# Designing a minibinder against a TonB C-terminal domain

The target is a TonB C-terminal domain-containing protein from Gammaproteobacteria.

Target sequence: MAQVKQSRKKRDRYMATLLARIESKKHYPAAARRGNVQGRIGVSFTMACNGAISNLRVNKGHALLSRAAKSAVIAAKPLPKPPKGVKCPKKIRFTMSFRLNE

Starting binder sequence: MNLEEERFEFRIEIGGRRFRVIIIRRRRRDDDDDDDDDEEYYVFFYYRDDNGNYFKRDMHVTVFPA

The two are predicted to dock like this:
């Protein structure tokens, strides 16, 4: 059905928007850049039905990158409200990449 | 095992910055009571900063019931 297909695409656009918002708040720390510190940081949080974030956790990695990853998620609040059909609350786990030459 | 992959491309503007975002969603589809709750995304971001530098970034994302 066209409505079901459009609903699924709307949910995928929401995920893309949410993740792009977090990425847009990511800032490479100057000290990490000077030290050529690169890596990937694991991030997880719970999203409520209203877009609120709780239980934000970052895994152990280089302290500068972990701090930057956590700051990016905090700066992305409040998240846009999820559209109808998104199951909630929902746990989101991802990796955030810190690379200097891409 | 029934794996399903879908690829979408979105153009998204946030804070004056234009992102090209490619999402590849993978999910397991079966007819048991596990609900296929876990979804997996490979996400690719393409954007330019204010100096015109081009960036490619990726995320591996898992989403499941809380």

All structures here are predictions, and every effect on binding is computed from them, not measured.

## Strands facing the target helix

The first variant combines the binder edits Phe10Asn, Glu39Asp, Lys56Tyr and Arg57Val, and the modelled interface deteriorates. Binder Phe10, on the first strand, covers target Lys9, Asp12, Arg13 and Ala16, whereas the small, polar asparagine only grazes Arg13. Binder Val57 trades contacts with target Glu23 and Glu102 for Ser97. Losing the ring is a plausible cause, though it is not isolated. The starting design remains the incumbent, the best so far.

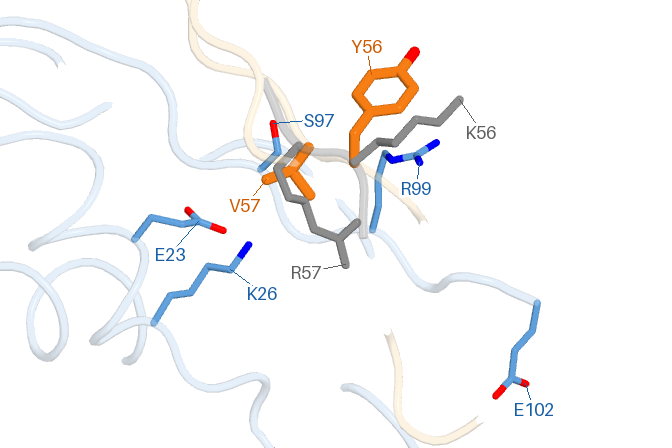
Arg57Val and Lys56Tyr, with old side chains gray, new ones orange, and target Glu23, Lys26, Ser97, Arg99 and Glu102 blue. Dashes in these pictures mark polar contacts in a single prediction; a bond that most other predictions lack is treated as absent in the text.

Phe10Trp, Arg25Val, Met59Leu and Thr62Val together are computed to be strongly unfavorable. Tryptophan reaches target Ala16 and Thr17 but leaves Lys9, Asp12 and Arg13. Binder Val25 cannot keep the salt bridge to target Asp12, and binder Leu59 lacks methionine's contact with target Phe94. Several losses may add up.

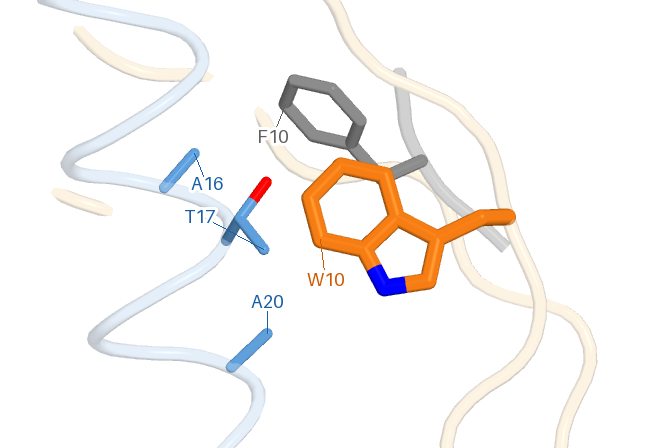
Phe10Trp near target Ala16, Thr17 and Ala20, with the old binder laid onto the new pose.

With Phe8His, Phe10Tyr, Asp35Gln and Val61Gln, the modelled interface deteriorates sharply. The binder cannot be placed reliably, so its new contacts are unknown. Binder Val61 normally rests against target Leu19 and Phe94, a hydrophobic patch that may suit a polar amide poorly.

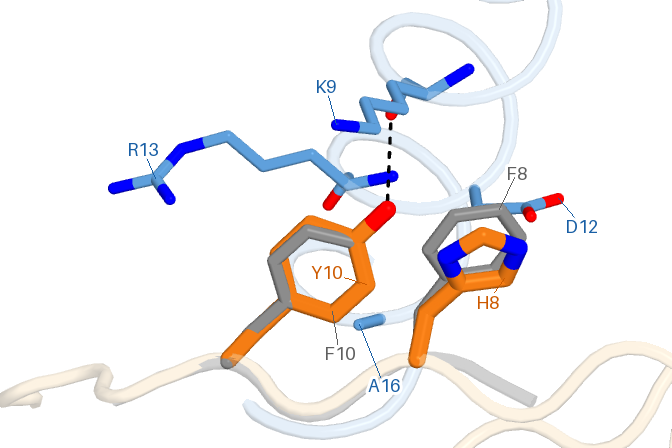
Phe10Tyr and Phe8His with target Lys9, Asp12, Arg13 and Ala16.

Combining Tyr47Pro, Thr62Asn, Phe64Tyr and Ala66Pro is expected to reduce affinity greatly, and again no trustworthy placement emerges. In the incumbent, Tyr47 hydrogen-bonds to target Glu23. Proline lacks both that hydroxyl and the backbone NH used in sheet pairing, so it could disturb the binder's third strand.

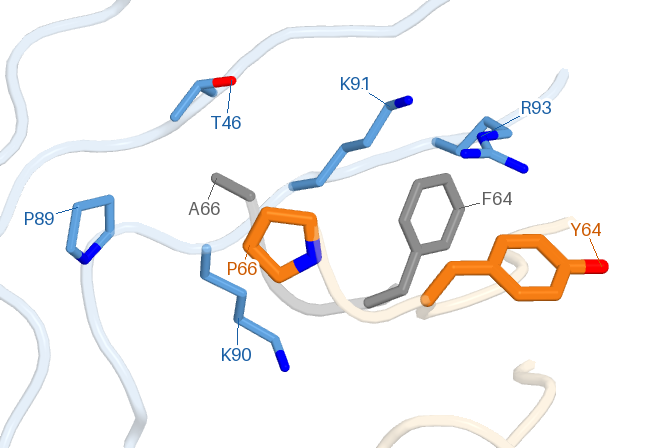
Phe64Tyr and Ala66Pro with target Pro89, Lys90, Lys91 and Arg93.

Phe10Tyr alone is computed to be unfavorable. Tyrosine adds a hydrogen bond to the backbone of target Arg13 but loses target Lys9, while binder Phe19, Val21 and Ile23 each lose a helix contact. Accommodating the hydroxyl seems to cost more in packing than the bond returns.

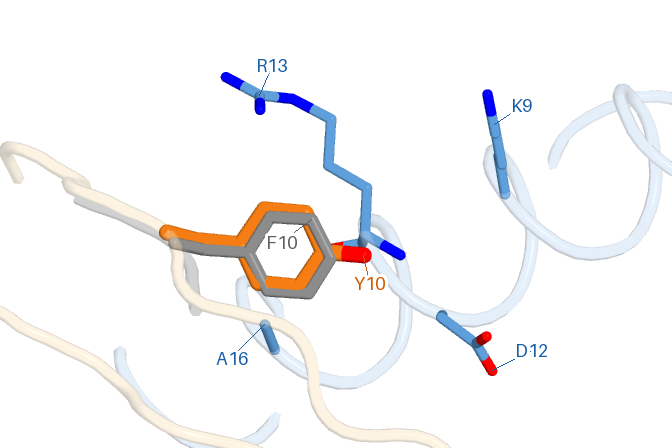
Phe10Tyr beside target Lys9, Asp12, Arg13 and Ala16.

The next variant carries Arg25Tyr, Arg57Ile, Met59Thr and Phe64Tyr, and the modelled interface deteriorates severely. Its placement is too uncertain to explain why. The edits remove the arginine paired with target Asp12 and shorten the side chain spanning target Leu19 and Phe94, but neither can be singled out.

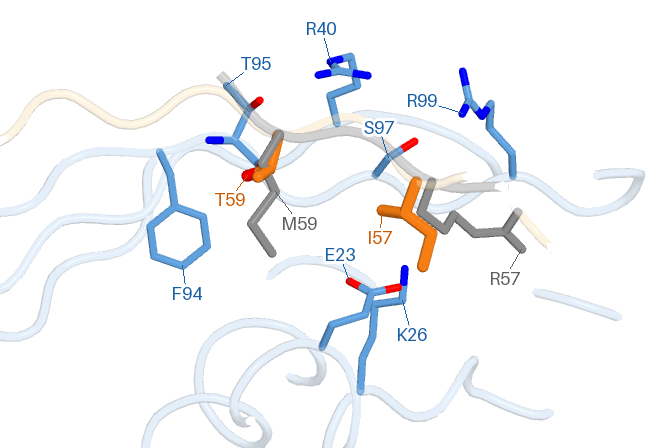
Met59Thr and Arg57Ile laid onto the earlier design's pose, near target Glu23, Lys26, Phe94 and Ser97.

## Charged residues on the target's helix and strand

Phe8Arg, on its own, is expected to enhance affinity. The phenylalanine simply lies against target Asp12. Arginine keeps that contact, adds a salt bridge to the carboxylate and also reaches target Lys9. A long, positive side chain probably suits this acidic neighbor better than a nonpolar ring does. Binder Glu39 also gains a salt bridge to target Arg11, and this variant becomes the incumbent.

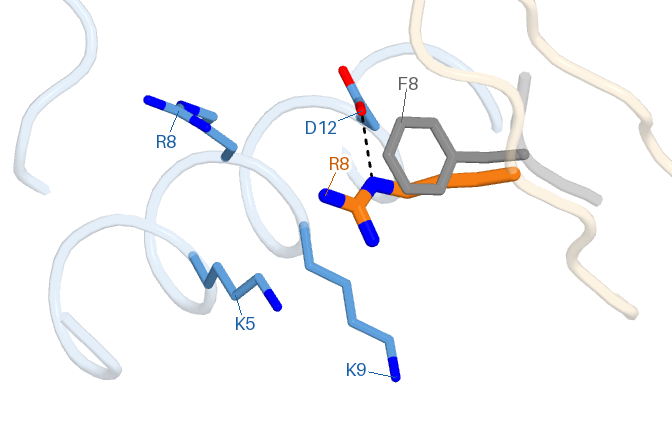
Binder edit Phe8Arg among target Lys5, Arg8, Lys9 and Asp12.

When Ile23Leu, Asp35Glu, Phe55Ile and Thr62Glu are added, the modelled interface improves. Binder Glu62 retains the backbone hydrogen bond to target Arg93 and adds a salt bridge to it, reinforcing strand pairing with complementary charge. Binder Leu23 settles against target Asp12 and Ala16, which isoleucine only brushes. These gains may outweigh the contacts that binder positions 35 and 55 lose with target Lys87 and Glu102. All four edits carry forward.

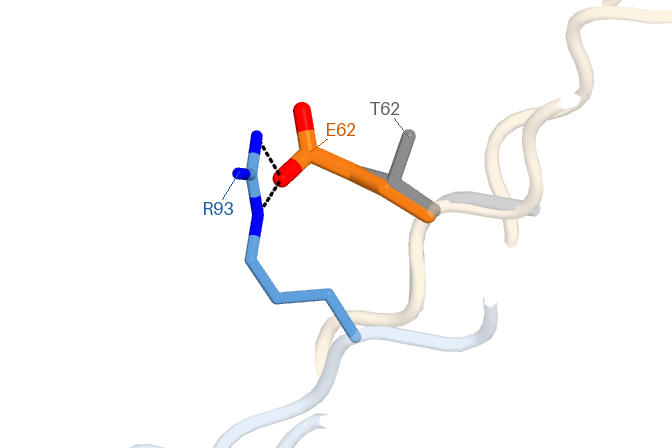
Thr62Glu beside target Arg93.

## Aromatic side chains and their neighbors

Asp37Glu, Phe45Ser, Arg57Lys and Phe64Tyr are jointly computed to be very unfavorable. Binder Phe45 spans target Leu19, Ala20 and Glu23, and serine holds none of them. Binder Tyr47 also loses target Glu23, and position 37 gives up its salt bridge to target Lys87. Removing a large ring from the middle of the interface is a likely contributor.

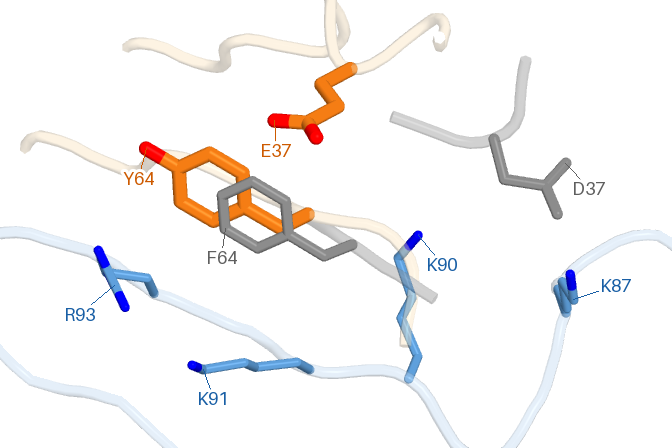
Phe64Tyr and Asp37Glu with target Lys87, Lys90, Lys91 and Arg93.

A variant with Phe10Tyr, Ile14Leu, Arg25Glu and Phe64Ile is expected to reduce affinity. Tyrosine again loses target Lys9, as it does alone, and binder Ile64 lacks the ring's contact with target Arg93. Binder Leu14 preserves the contacts with target Ala20 and Arg21, while position 25 switches its salt bridge from target Asp12 to Arg11.

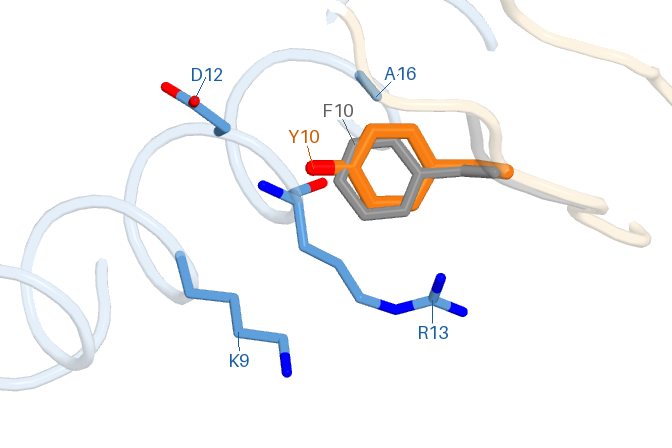
Phe10Tyr against target Lys9, Asp12, Arg13 and Ala16.

Under Arg25Gln, His60Thr, Val63Met and Phe64Tyr, the modelled interface deteriorates. Glutamine drops the salt bridge to target Asp12, and threonine loses the backbone pairing with target Thr95. Methionine exchanges target Ile92 for Met15, and tyrosine no longer leans on target Arg93. The binder's fourth strand appears less well seated.

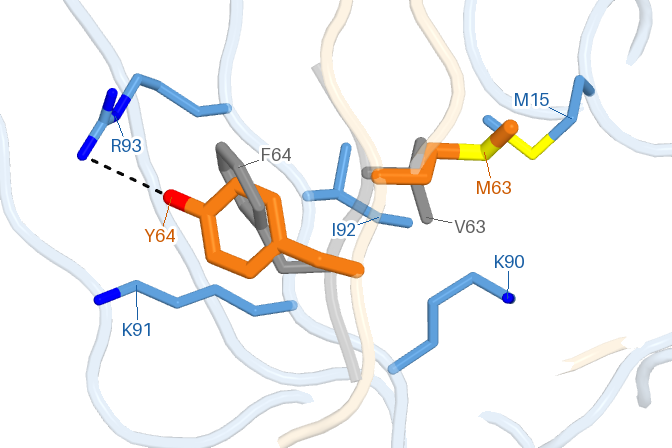
Val63Met and Phe64Tyr with target Met15, Lys90, Lys91, Ile92 and Arg93.

Arg25Lys, Lys56Arg, Arg57Ala and Val63Lys leave predicted affinity about the same, so the incumbent stays. Binder Lys25 keeps the salt bridge to target Asp12, and Ala57 removes a positive charge near target Lys26. The binder's end loses backbone bonds to target Lys91 and Pro89, but binder Asp58 gains one to target Ser97. Gains and losses may cancel.

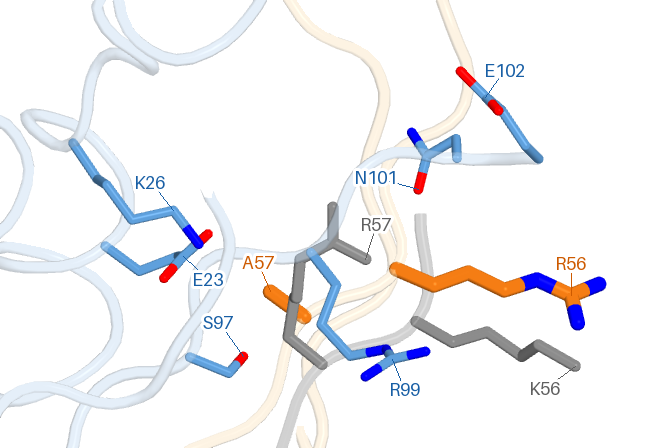
Arg57Ala and Lys56Arg near target Glu23, Lys26, Ser97 and Glu102.

The set Val21Gln, Phe45Tyr, Met59Tyr and Val61Glu is computed to be unfavorable. Binder Gln21 and Tyr45 form hydrogen bonds to the target helix backbone, but the binder shifts, and positions 59 and 61 both leave target Leu19 and Phe94. As with Val61Gln, added polarity at this hydrophobic patch is a reasonable suspect.

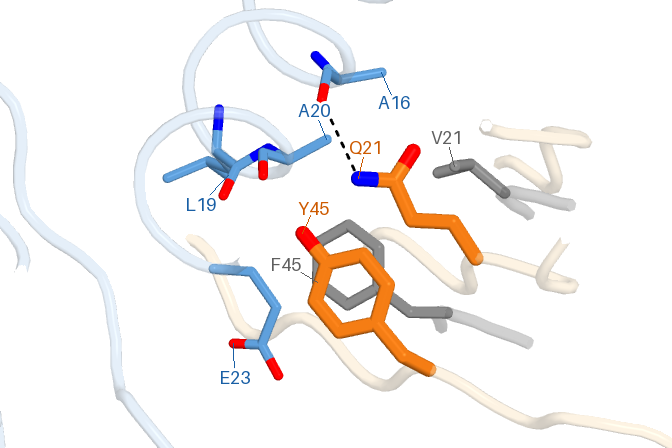
Phe45Tyr and Val21Gln with target Ala16, Leu19, Ala20 and Glu23.

## The two ends of the target helix

Arg25Glu alone is computed to be roughly neutral and is not kept. Arginine pairs with target Asp12 while sitting near the positive target Arg8. Glutamate pairs with target Arg11 while sitting near the negative Asp12. Each charge finds both attraction and repulsion, which may explain why reversing it matters so little.

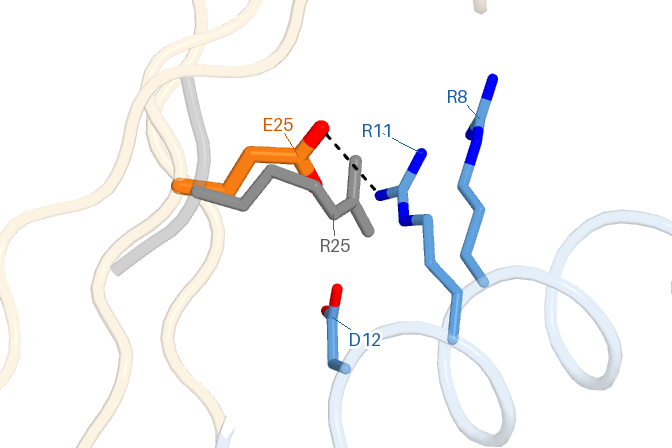
Arg25Glu among target Arg8, Arg11 and Asp12.

With Phe19Tyr, predicted affinity is essentially unchanged, and the incumbent stands. The ring keeps target Ser24 but loses Ala20, while binder Asp36 gains a salt bridge to target Arg11. This site seems to tolerate a hydroxyl better than binder position 10 does.

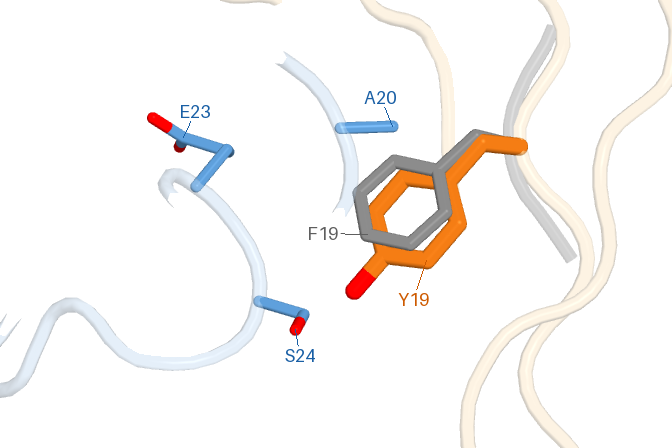
Phe19Tyr beside target Ala20, Glu23 and Ser24.

Arg25Glu, Glu39Gln, Lys56Arg and Arg57Ser together are expected to enhance affinity. Serine removes the positive charge beside target Lys26 and hydrogen-bonds to target Glu23, Lys26 and Ser97. At the helix's other end, target Arg11 forms a salt bridge with binder Glu25, touches Gln39 and hydrogen-bonds to Tyr41. Binder Arg56 makes no lasting contact. Since Arg25Glu alone is neutral, the serine network is an appealing explanation, though no variant isolates it. All four edits are kept.

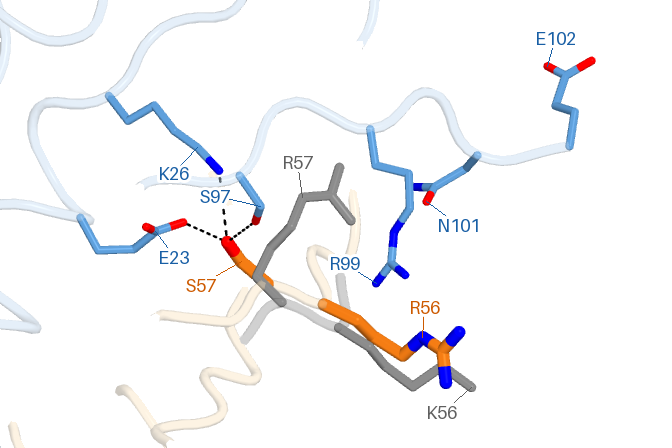
Arg57Ser and Lys56Arg near target Glu23, Lys26, Ser97 and Glu102.

## The whole interface

This last variant is the best overall, with a confidently modelled interface that improves greatly on the start. It carries Phe8Arg, Ile23Leu, Arg25Glu, Asp35Glu, Glu39Gln, Phe55Ile, Lys56Arg, Arg57Ser and Thr62Glu.

Final binder sequence: MNLEEERREFRIEIGGRRFRVILIERRRRDDDDDEDDDQEYYVFFYYRDDNGNYIRSDMHVEVFPA

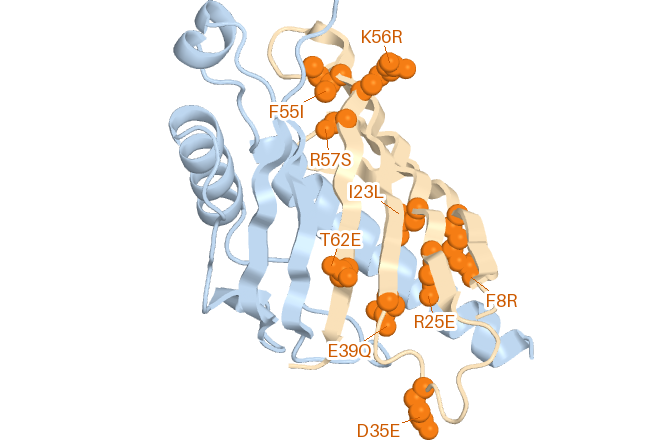
The final complex, with the target pale blue, the binder pale orange and side chains that differ from the start as orange spheres.

The predictions favor a hydrophobic sheet face against the target helix. Binder Phe10 covers the region around target Ala16, Phe45 lies over target Leu19 and Ala20, and Met59 and Val61 meet target Leu19 and Phe94. Binder positions 60, 62 and 64 pair through their backbones with target Thr95, Arg93 and Lys91.

Around that core, the predictions favor polar side chains matched to their neighbors. The clearest case is arginine at binder position 8, facing target Asp12. Binder Glu62 opposite target Arg93 and a small hydrogen-bonding serine at 57 have support only from combined edits. Position 25 accepts either charge.

The predictions argue against tyrosine at binder position 10. Less directly, they discourage other replacements there, shrinking Phe45, proline in a strand, and polar or charged residues at 61. On this target, a new hydrogen bond is not expected to help if it displaces the hydrophobic packing around it.